The binder covers a largely hydrophobic face of a Methanoregula response regulator, made up of one helix, a strand edge and neighbouring loops.

Target: MTEKTVLIVEDEGLIALHLTETLENRRFRIIGTVHSGEMALQTLEKSQKPDLIIMDIGLTGSLDGIETARKIRQQYTIPIIFLTAYSDKNRMEKAKELSAVEYLIKPVTEEDLLTAIRNALDMPKP

Starting 68-residue minibinder: SPDIDFDGYTRAELARSFEQFIAFLDGLRERVKAAGEAGMDPGLTAYLLQDIADSRAENAAFLAEVRQ

The predicted pose of the binder on its target:
Amino acid sequence: MTEKTVLIVEDEGLIALHLTETLENRRFRIIGTVHSGEMALQTLEKSQKPDLIIMDIGLTGSLDGIETARKIRQQYTIPIIFLTAYSDKNRMEKAKELSAVEYLIKPVTEEDLLTAIRNALDMPKP
Amino acid sequence: SPDIDFDGYTRAELARSFEQFIAFLDGLRERVKAAGEAGMDPGLTAYLLQDIADSRAENAAFLAEVRQ
């Protein structure tokens, strides 16, 4: 069975590490962890396309997560799961303007993360 | 206060999220301590332990908030 691949776009290192360990324990392969929308776009241009992107809505820099997702969707058909901070739920409302994405509050439980991934990849339940 | 629905989450679900992440941080703290004992740069070790402690304190505060 082909292992599913994930790109993580998250500037909080401990959150990114937690996601990586959770997913690798569940037989996902992390092709990269990048800290900005600009680096995410560069990675997609220069690397093999991941099956899934997990991305912080609140990325700092010239591109926030919503703008980054919009640019990705212009060129690719990769599913995106957004993460938002517990303290700032209004960014989740902006993300909902992009149709057909999954949304989670970080930090995420393993259960919620796997459910969102299955939904995003249209995979059957175990 | 009422059992506030935070964009589809119950307070119990949020508490579980913070509890799981705090458990992860506690485990990571021990791994960083062990790496320091095994020869990782002392400055890096101290920085990582402080970063973990700061994140733990923040998440513990959120956990306390969702529990009332």
């Amino acid at each position: 069975m082909t292992e599913k691949t994930v790109l993580i776009v998250e500037d909080e290192g401990l959150i990114a590490l937690h996601l990586t360990e959770t997913l690798e324990n569940r037989r996902f392969r992390i092709i990269g962890t990048v800290h900005s929308g600009e680096m995410a776009l560069q990675t997609l241009e220069k690397s093999q396309k991941p099956d899934l992107i997990i991305m912080d809505i609140g990325l700092t820099g010239s591109l926030d997560g919503i703008e980054t997702a919009r640019k990705i969707r212009q060129q690719y058909t990769i599913p995106i799961i957004f993460l938002t901070a517990y303290s700032d739920k209004n960014r989740m409302e902006k993300a909902k303007e992009l149709s057909a994405v999954e949304y989670l509050i970080k930090p995420v439980t393993e259960e919620d993360l796997l459910t969102a991934i299955r939904n995003a990849l249209d995979m059957p339940k175990p | 206060s009422p059992d506030i629905d935070f964009d589809g989450y119950t307070r119990a679900e949020l508490a579980r999220s913070f509890e799981q992440f705090i458990a992860f941080l506690d485990g990571l703290r021990e791994r960083v301590k062990a790496a320091g004992e095994a020869g990782m740069d002392p400055g890096l070790t101290a920085y990582l332990l402080q970063d973990i402690a700061d994140s733990r304190a923040e998440n513990a505060a959120f956990l306390a908030e969702v529990r009332q």

The target helix presents L14, I15, L17, H18 and E21, with I105, P107 and Y86 alongside. All structures are computed, and each effect on binding reflects a model's assessment of the interface rather than a measurement. Each mutant is compared with the parent sequence, meaning the best binder so far.

## Mutant 1

The mutation is F to W at position 24, in the binder's first helix, where phenylalanine rests against target L17 and H18. It is predicted to boost binding and joins the parent sequence. Tryptophan keeps both contacts and hydrogen-bonds to target E21, so its indole NH probably explains the gain.

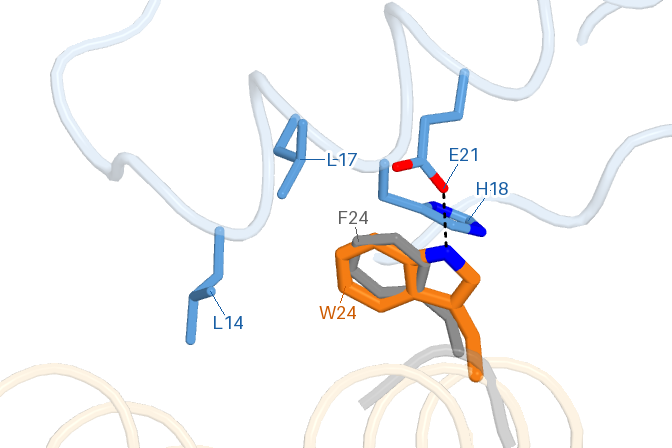
F to W at position 24 (old side chain gray, new orange), with target L14, L17, H18 and E21 in blue. Here and below, any dashes link polar atoms that lie close in one sampled model; the text goes by what most predictions agree on, which may be fewer bonds.

## Mutant 2

This combines D to S at position 3, I to P at 4, F to Y at 18 and D to K at 51. The first two lack steady contacts; F18 touches target Y86 and P107, and D51 target L14. The mutant underperforms in silico. Binder positions 18, 62 and 66 all lose target Y86, which may be the cause.

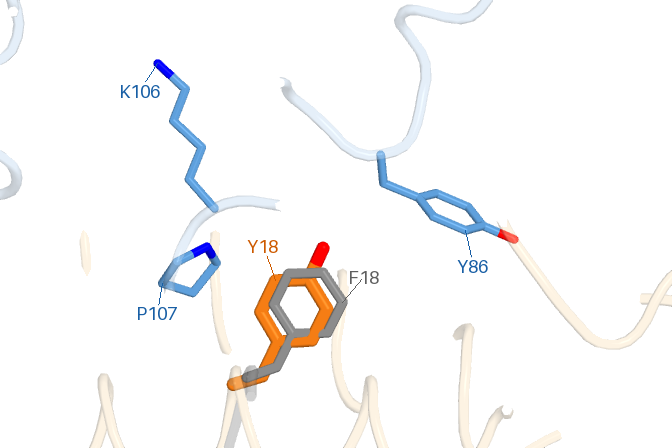
F to Y at position 18, near target Y86 and P107.

## Mutant 3

F to Y at position 62 adds a hydroxyl to a second-helix ring touching target Y86 and S87. The predicted effect is neutral, so the parent sequence stays. Tyrosine still meets Y86, apparently doing much the same job.

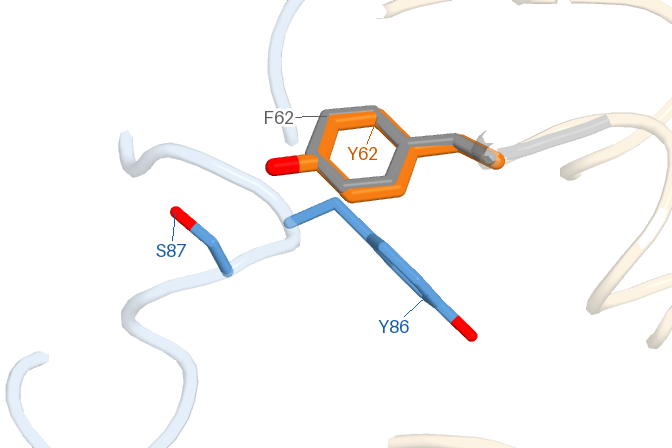
F to Y at position 62, beside target Y86 and S87.

## Mutant 4

The mutations are Y to F at position 9, L to H at 14, W to F at 24 and V to I at 66. Y9 hydrogen-bonds to the target's I105 backbone and W24 to its E21, while binder L14 and V66 touch target Y86. The set is predicted to diminish binding sharply. Both hydrogen bonds disappear, a plausible cost, though polar histidine may also suit its hydrophobic surroundings poorly.

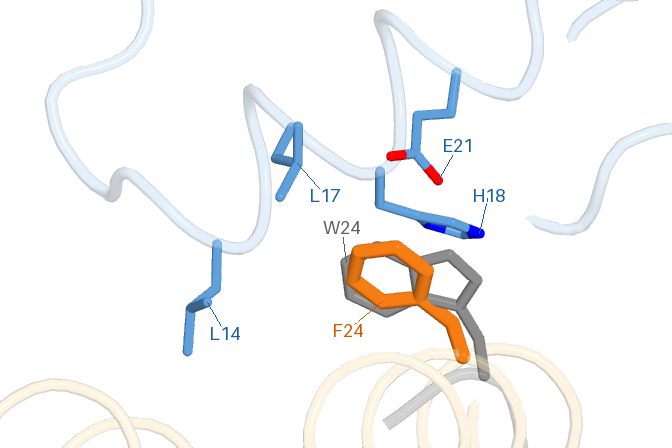
W to F at position 24, facing target L17, H18 and E21.

## Mutant 5

Here we have D to F at position 5, F to L at 6, S to Q at 17 and F to Y at 62. D5 has no steady partner, F6 touches target Y86 and K89, S17 grazes P107, T109 and D112, and F62 meets Y86 and S87. The mutant outperforms in silico, and all four mutations carry forward. The longer Q17 hydrogen-bonds to the target backbone at I105 and P107, and binder E65 gains a hydrogen bond to Y86. These bonds could explain the gain, but no single mutation can be credited.

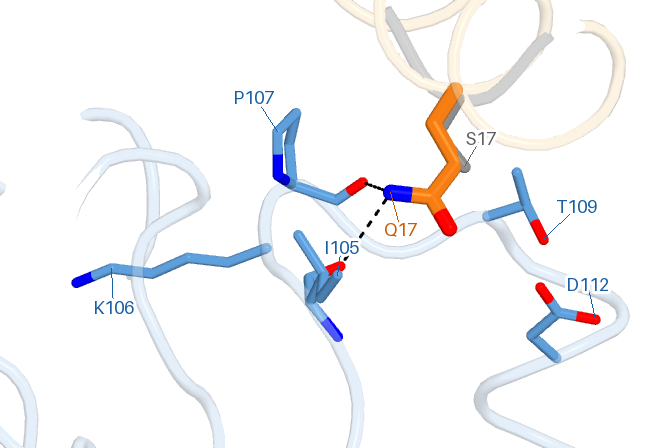
S to Q at position 17, near target I105, P107 and T109.

## Mutant 6

This makes L to I at positions 6 and 14, R to L at 16 and E to K at 65. Both leucines and E65 contact target Y86; R16 has no steady partner. The predicted effect is strongly negative. Positions 6 and 65 leave Y86 and binder Y9 loses its hydrogen bond, perhaps because beta-branched isoleucines shift the binder's N-terminal loop.

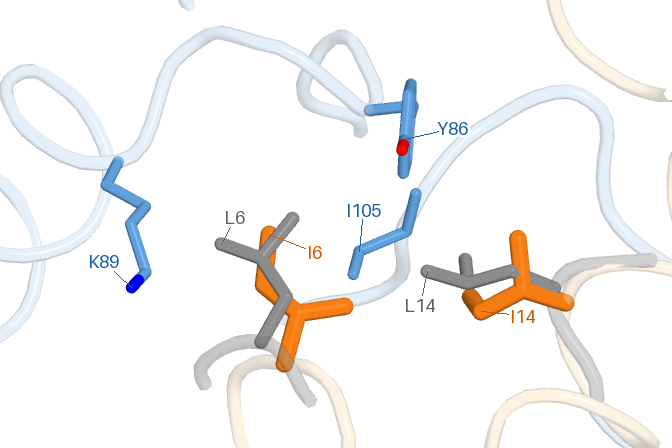
L to I at positions 6 and 14, with target Y86, K89 and I105.

## Mutant 7

E to Q at position 65 removes the charge from a hydrogen-bond partner of target Y86. Predicted binding is essentially unchanged, and E65 stays. Glutamine only brushes Y86, suggesting that this bond is dispensable.

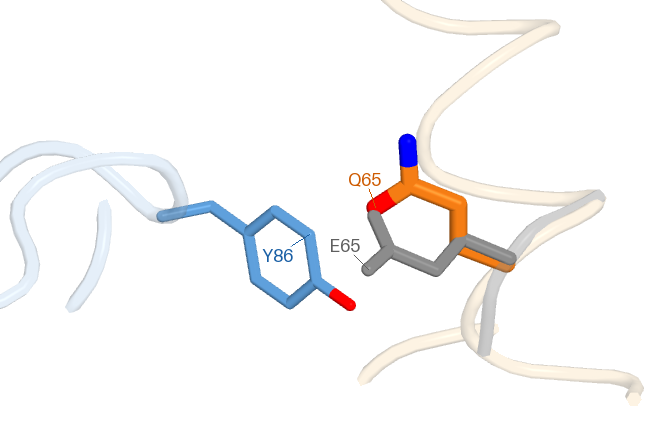
E to Q at position 65, beside target Y86.

## Mutant 8

The mutations are Q to R at position 17, F to V at 18, R to E at 31 and E to R at 58. Q17 bonds to the target backbone, F18 touches Y86 and P107, R31 pairs with target E21, and E58 sits near target E12. They are predicted to destabilize the complex severely. New salt bridges from R17 to target D112 and R58 to E12 apparently cannot replace the lost backbone bonds, Y86 packing and E21 pairing.

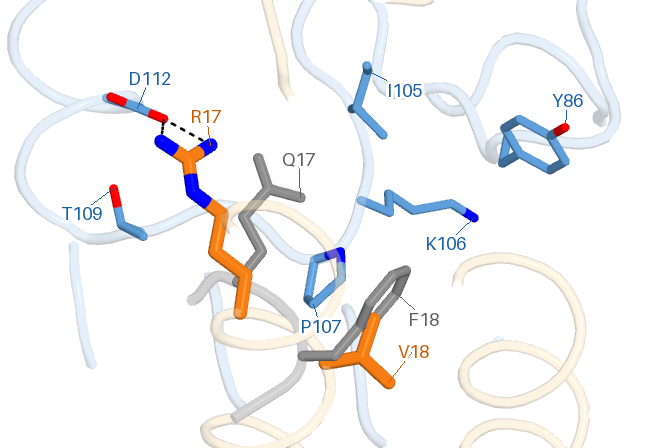
Q to R at position 17 and F to V at 18, with target Y86, P107 and D112.

## Mutant 9

W to H at position 24 changes the ring that touches target L17 and H18 and bonds to E21. The mutant underperforms badly in silico. Histidine keeps only H18 and is probably too small to span this patch.

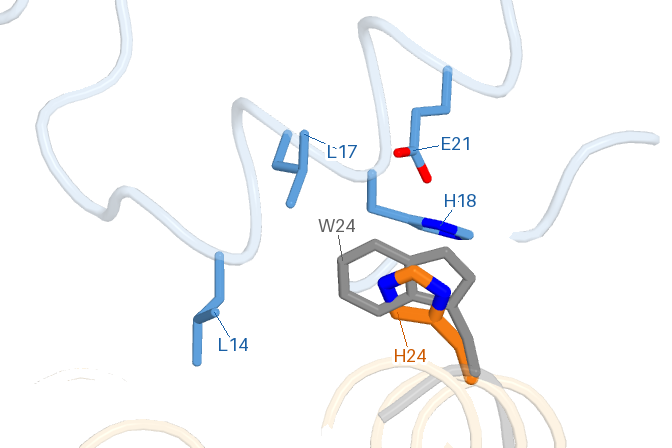
W to H at position 24, facing target L17, H18 and E21.

## Mutant 10

This combines F to K at position 18, F to V at 21, L to I at 28 and E to R at 58. The phenylalanines together cover target I15, H18, Y86 and P107; L28 meets L17, and E58 lies near E12. The predicted effect is strongly negative. The binder cannot be placed reliably, so blaming lost aromatic packing is only a reasonable guess.

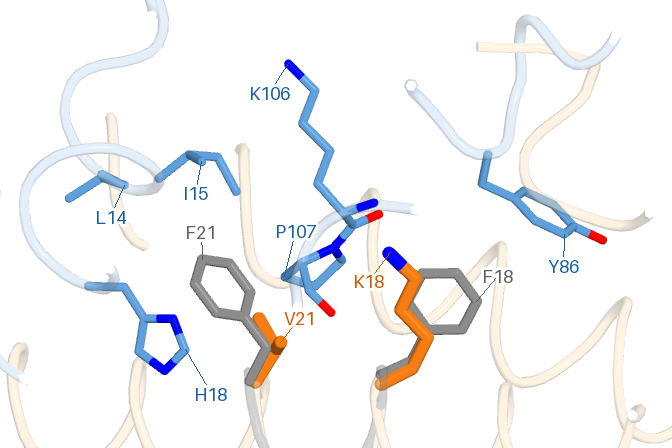
F to V at position 21 and F to K at 18, overlaid on the parent's pose near target I15, H18, Y86 and P107.

## Mutant 11

Here the changes are L to R at position 6, R to K at 16, F to L at 21 and E to I at 65. L6 and E65 touch target Y86, R16 has no steady contact, and F21 sits among target I15, H18 and P107. They are predicted to diminish binding greatly. No dependable pose emerges, so contacts cannot identify the culprit.

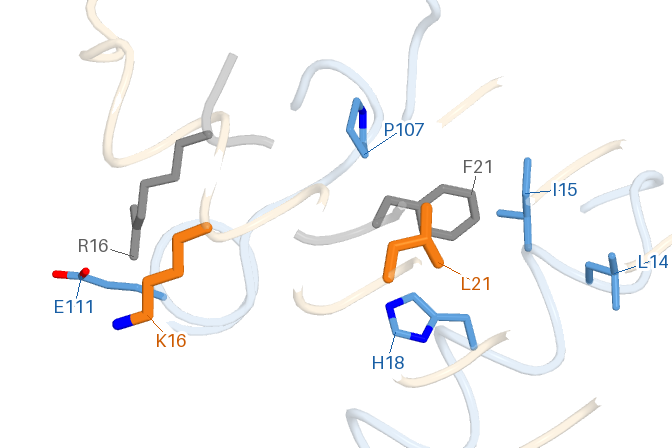
F to L at position 21 and R to K at 16, with target I15, H18, P107 and E111.

## Mutant 12

F to Y at position 21 adds a hydroxyl to the ring among target I15, H18 and P107. It performs comparably in silico and is not adopted. Those contacts survive, suggesting that either ring fits.

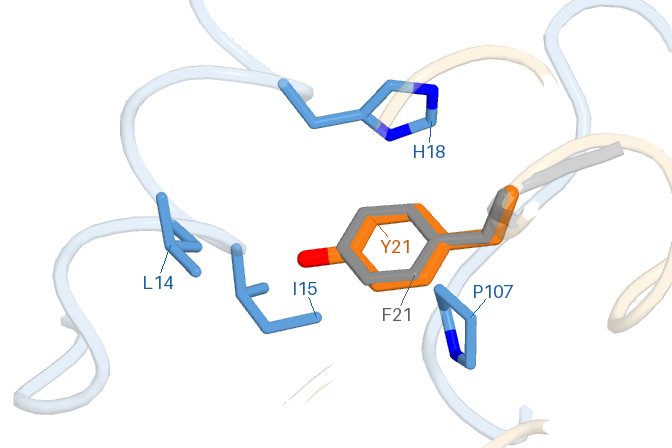
F to Y at position 21, among target I15, H18 and P107.

## Mutant 13

F to Y at position 21 returns with L to V at 6, Q to W at 20 and R to Y at 31. L6 touches target Y86 and K89, Q20 skims T109, and R31 pairs with target E21. The combination is predicted to destabilize the complex markedly. W20 settles against T109, but the contacts of L6 and R31 vanish. These losses are likelier causes than Y21, which is tolerated alone.

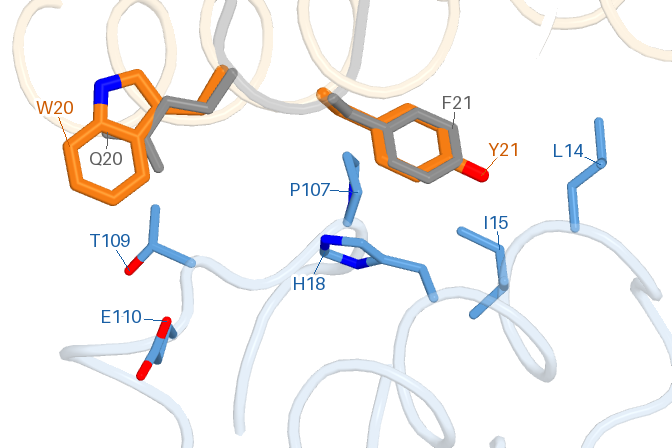
F to Y at position 21 and Q to W at 20, near target H18, P107 and T109.

## Mutant 14

L to F at position 14 enlarges a first-helix side chain lying against target Y86 and I105. The predicted effect is negative. Phenylalanine keeps both neighbours, but binder Y9 and E65 lose their hydrogen bonds, possibly through crowding.

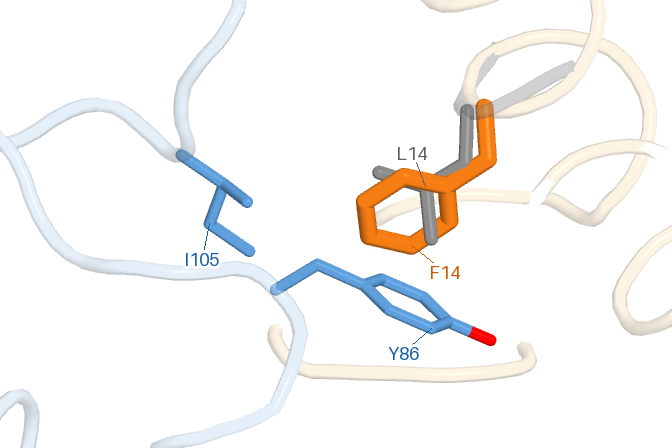
L to F at position 14, beside target Y86 and I105.

## Mutant 15

The mutations are Q to K at position 17, L to M at 28, S to D at 55 and V to L at 66. Q17 bonds to the target backbone, L28 touches target L17, S55 grazes target L14, and V66 meets Y86. The mutant underperforms in silico. K17 keeps the backbone bonds and adds a salt bridge to target D112, but binder L14 loses its packing and Y9 its hydrogen bond, which may outweigh that addition.

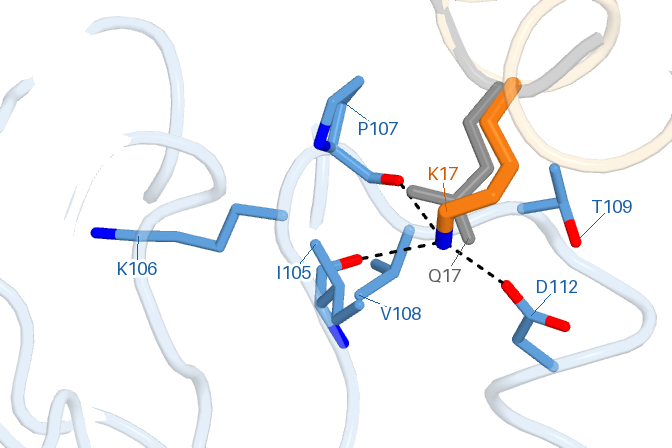
Q to K at position 17, near target I105, P107 and D112.

## Mutant 16

Y to H at position 62 shrinks the ring touching target Y86 and S87. Predicted binding holds level, and the parent sequence keeps tyrosine. Histidine still reaches Y86, which seems sufficient here.

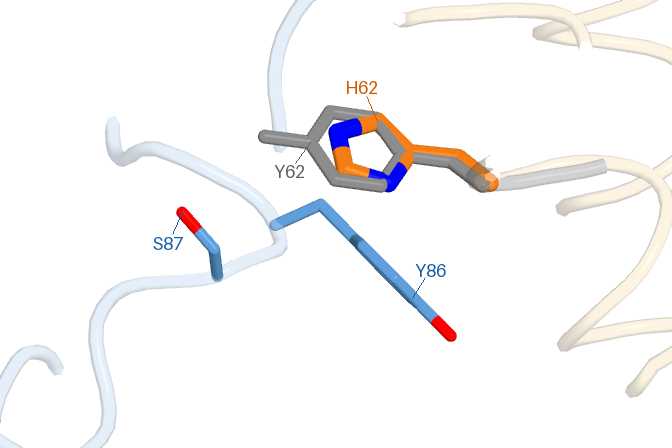
Y to H at position 62, beside target Y86 and S87.

## Mutant 17

Y to F at position 9 removes the hydroxyl from a loop residue that hydrogen-bonds to the target's I105 backbone. It is predicted to diminish binding. The ring still touches I105, but that bond is gone, as is binder E65's bond to Y86. Since the latter looks dispensable, Y9's own bond probably matters more.

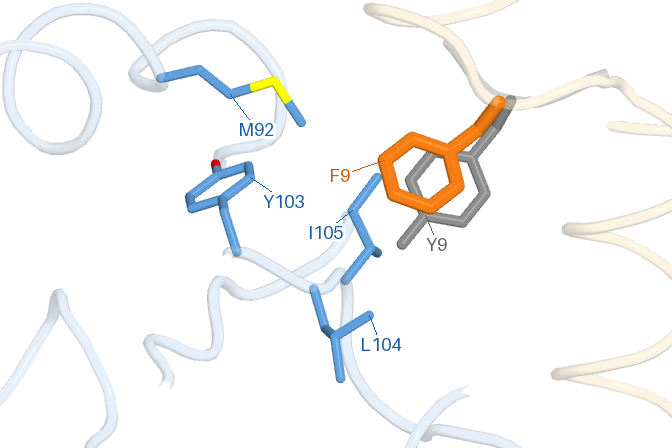
Y to F at position 9, near target Y103, L104 and I105.

## The resulting design

The best design is mutant 5, which far outperforms the start in silico and carries F5, L6, Q17, W24 and Y62: SPDIFLDGYTRAELARQFEQFIAWLDGLRERVKAAGEAGMDPGLTAYLLQDIADSRAENAAYLAEVRQ

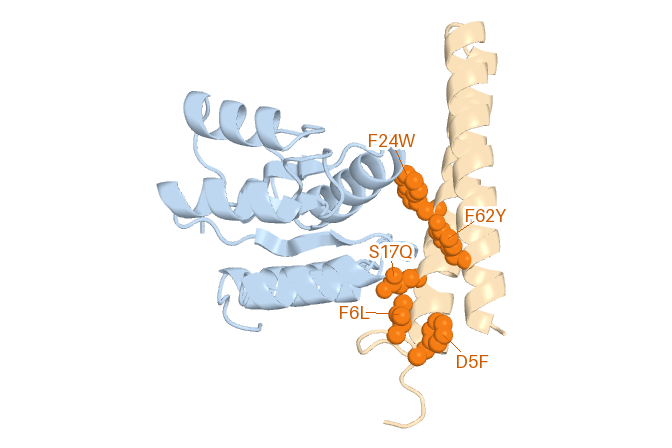
The final complex, with the target pale blue, the binder pale orange and side chains that differ from the start as orange spheres.

Against the target helix, the predictions favor a large ring with a hydrogen-bond donor at binder position 24, where tryptophan beats phenylalanine and histidine. Position 21 accepts phenylalanine or tyrosine. At the target's exposed I105 and P107 backbone, they favor Y9 and probably a long donor such as Q17.

Around target Y86, the models prefer leucine to phenylalanine at binder position 14, while 62 accepts several rings and 65 needs no charge. Binder L6, F18 and R31, the partner of target E21, look worth keeping, although that evidence comes from combined mutations. Avoid shrinking the aromatics at 18, 21 and 24, or trading packing and backbone hydrogen bonds for new salt bridges.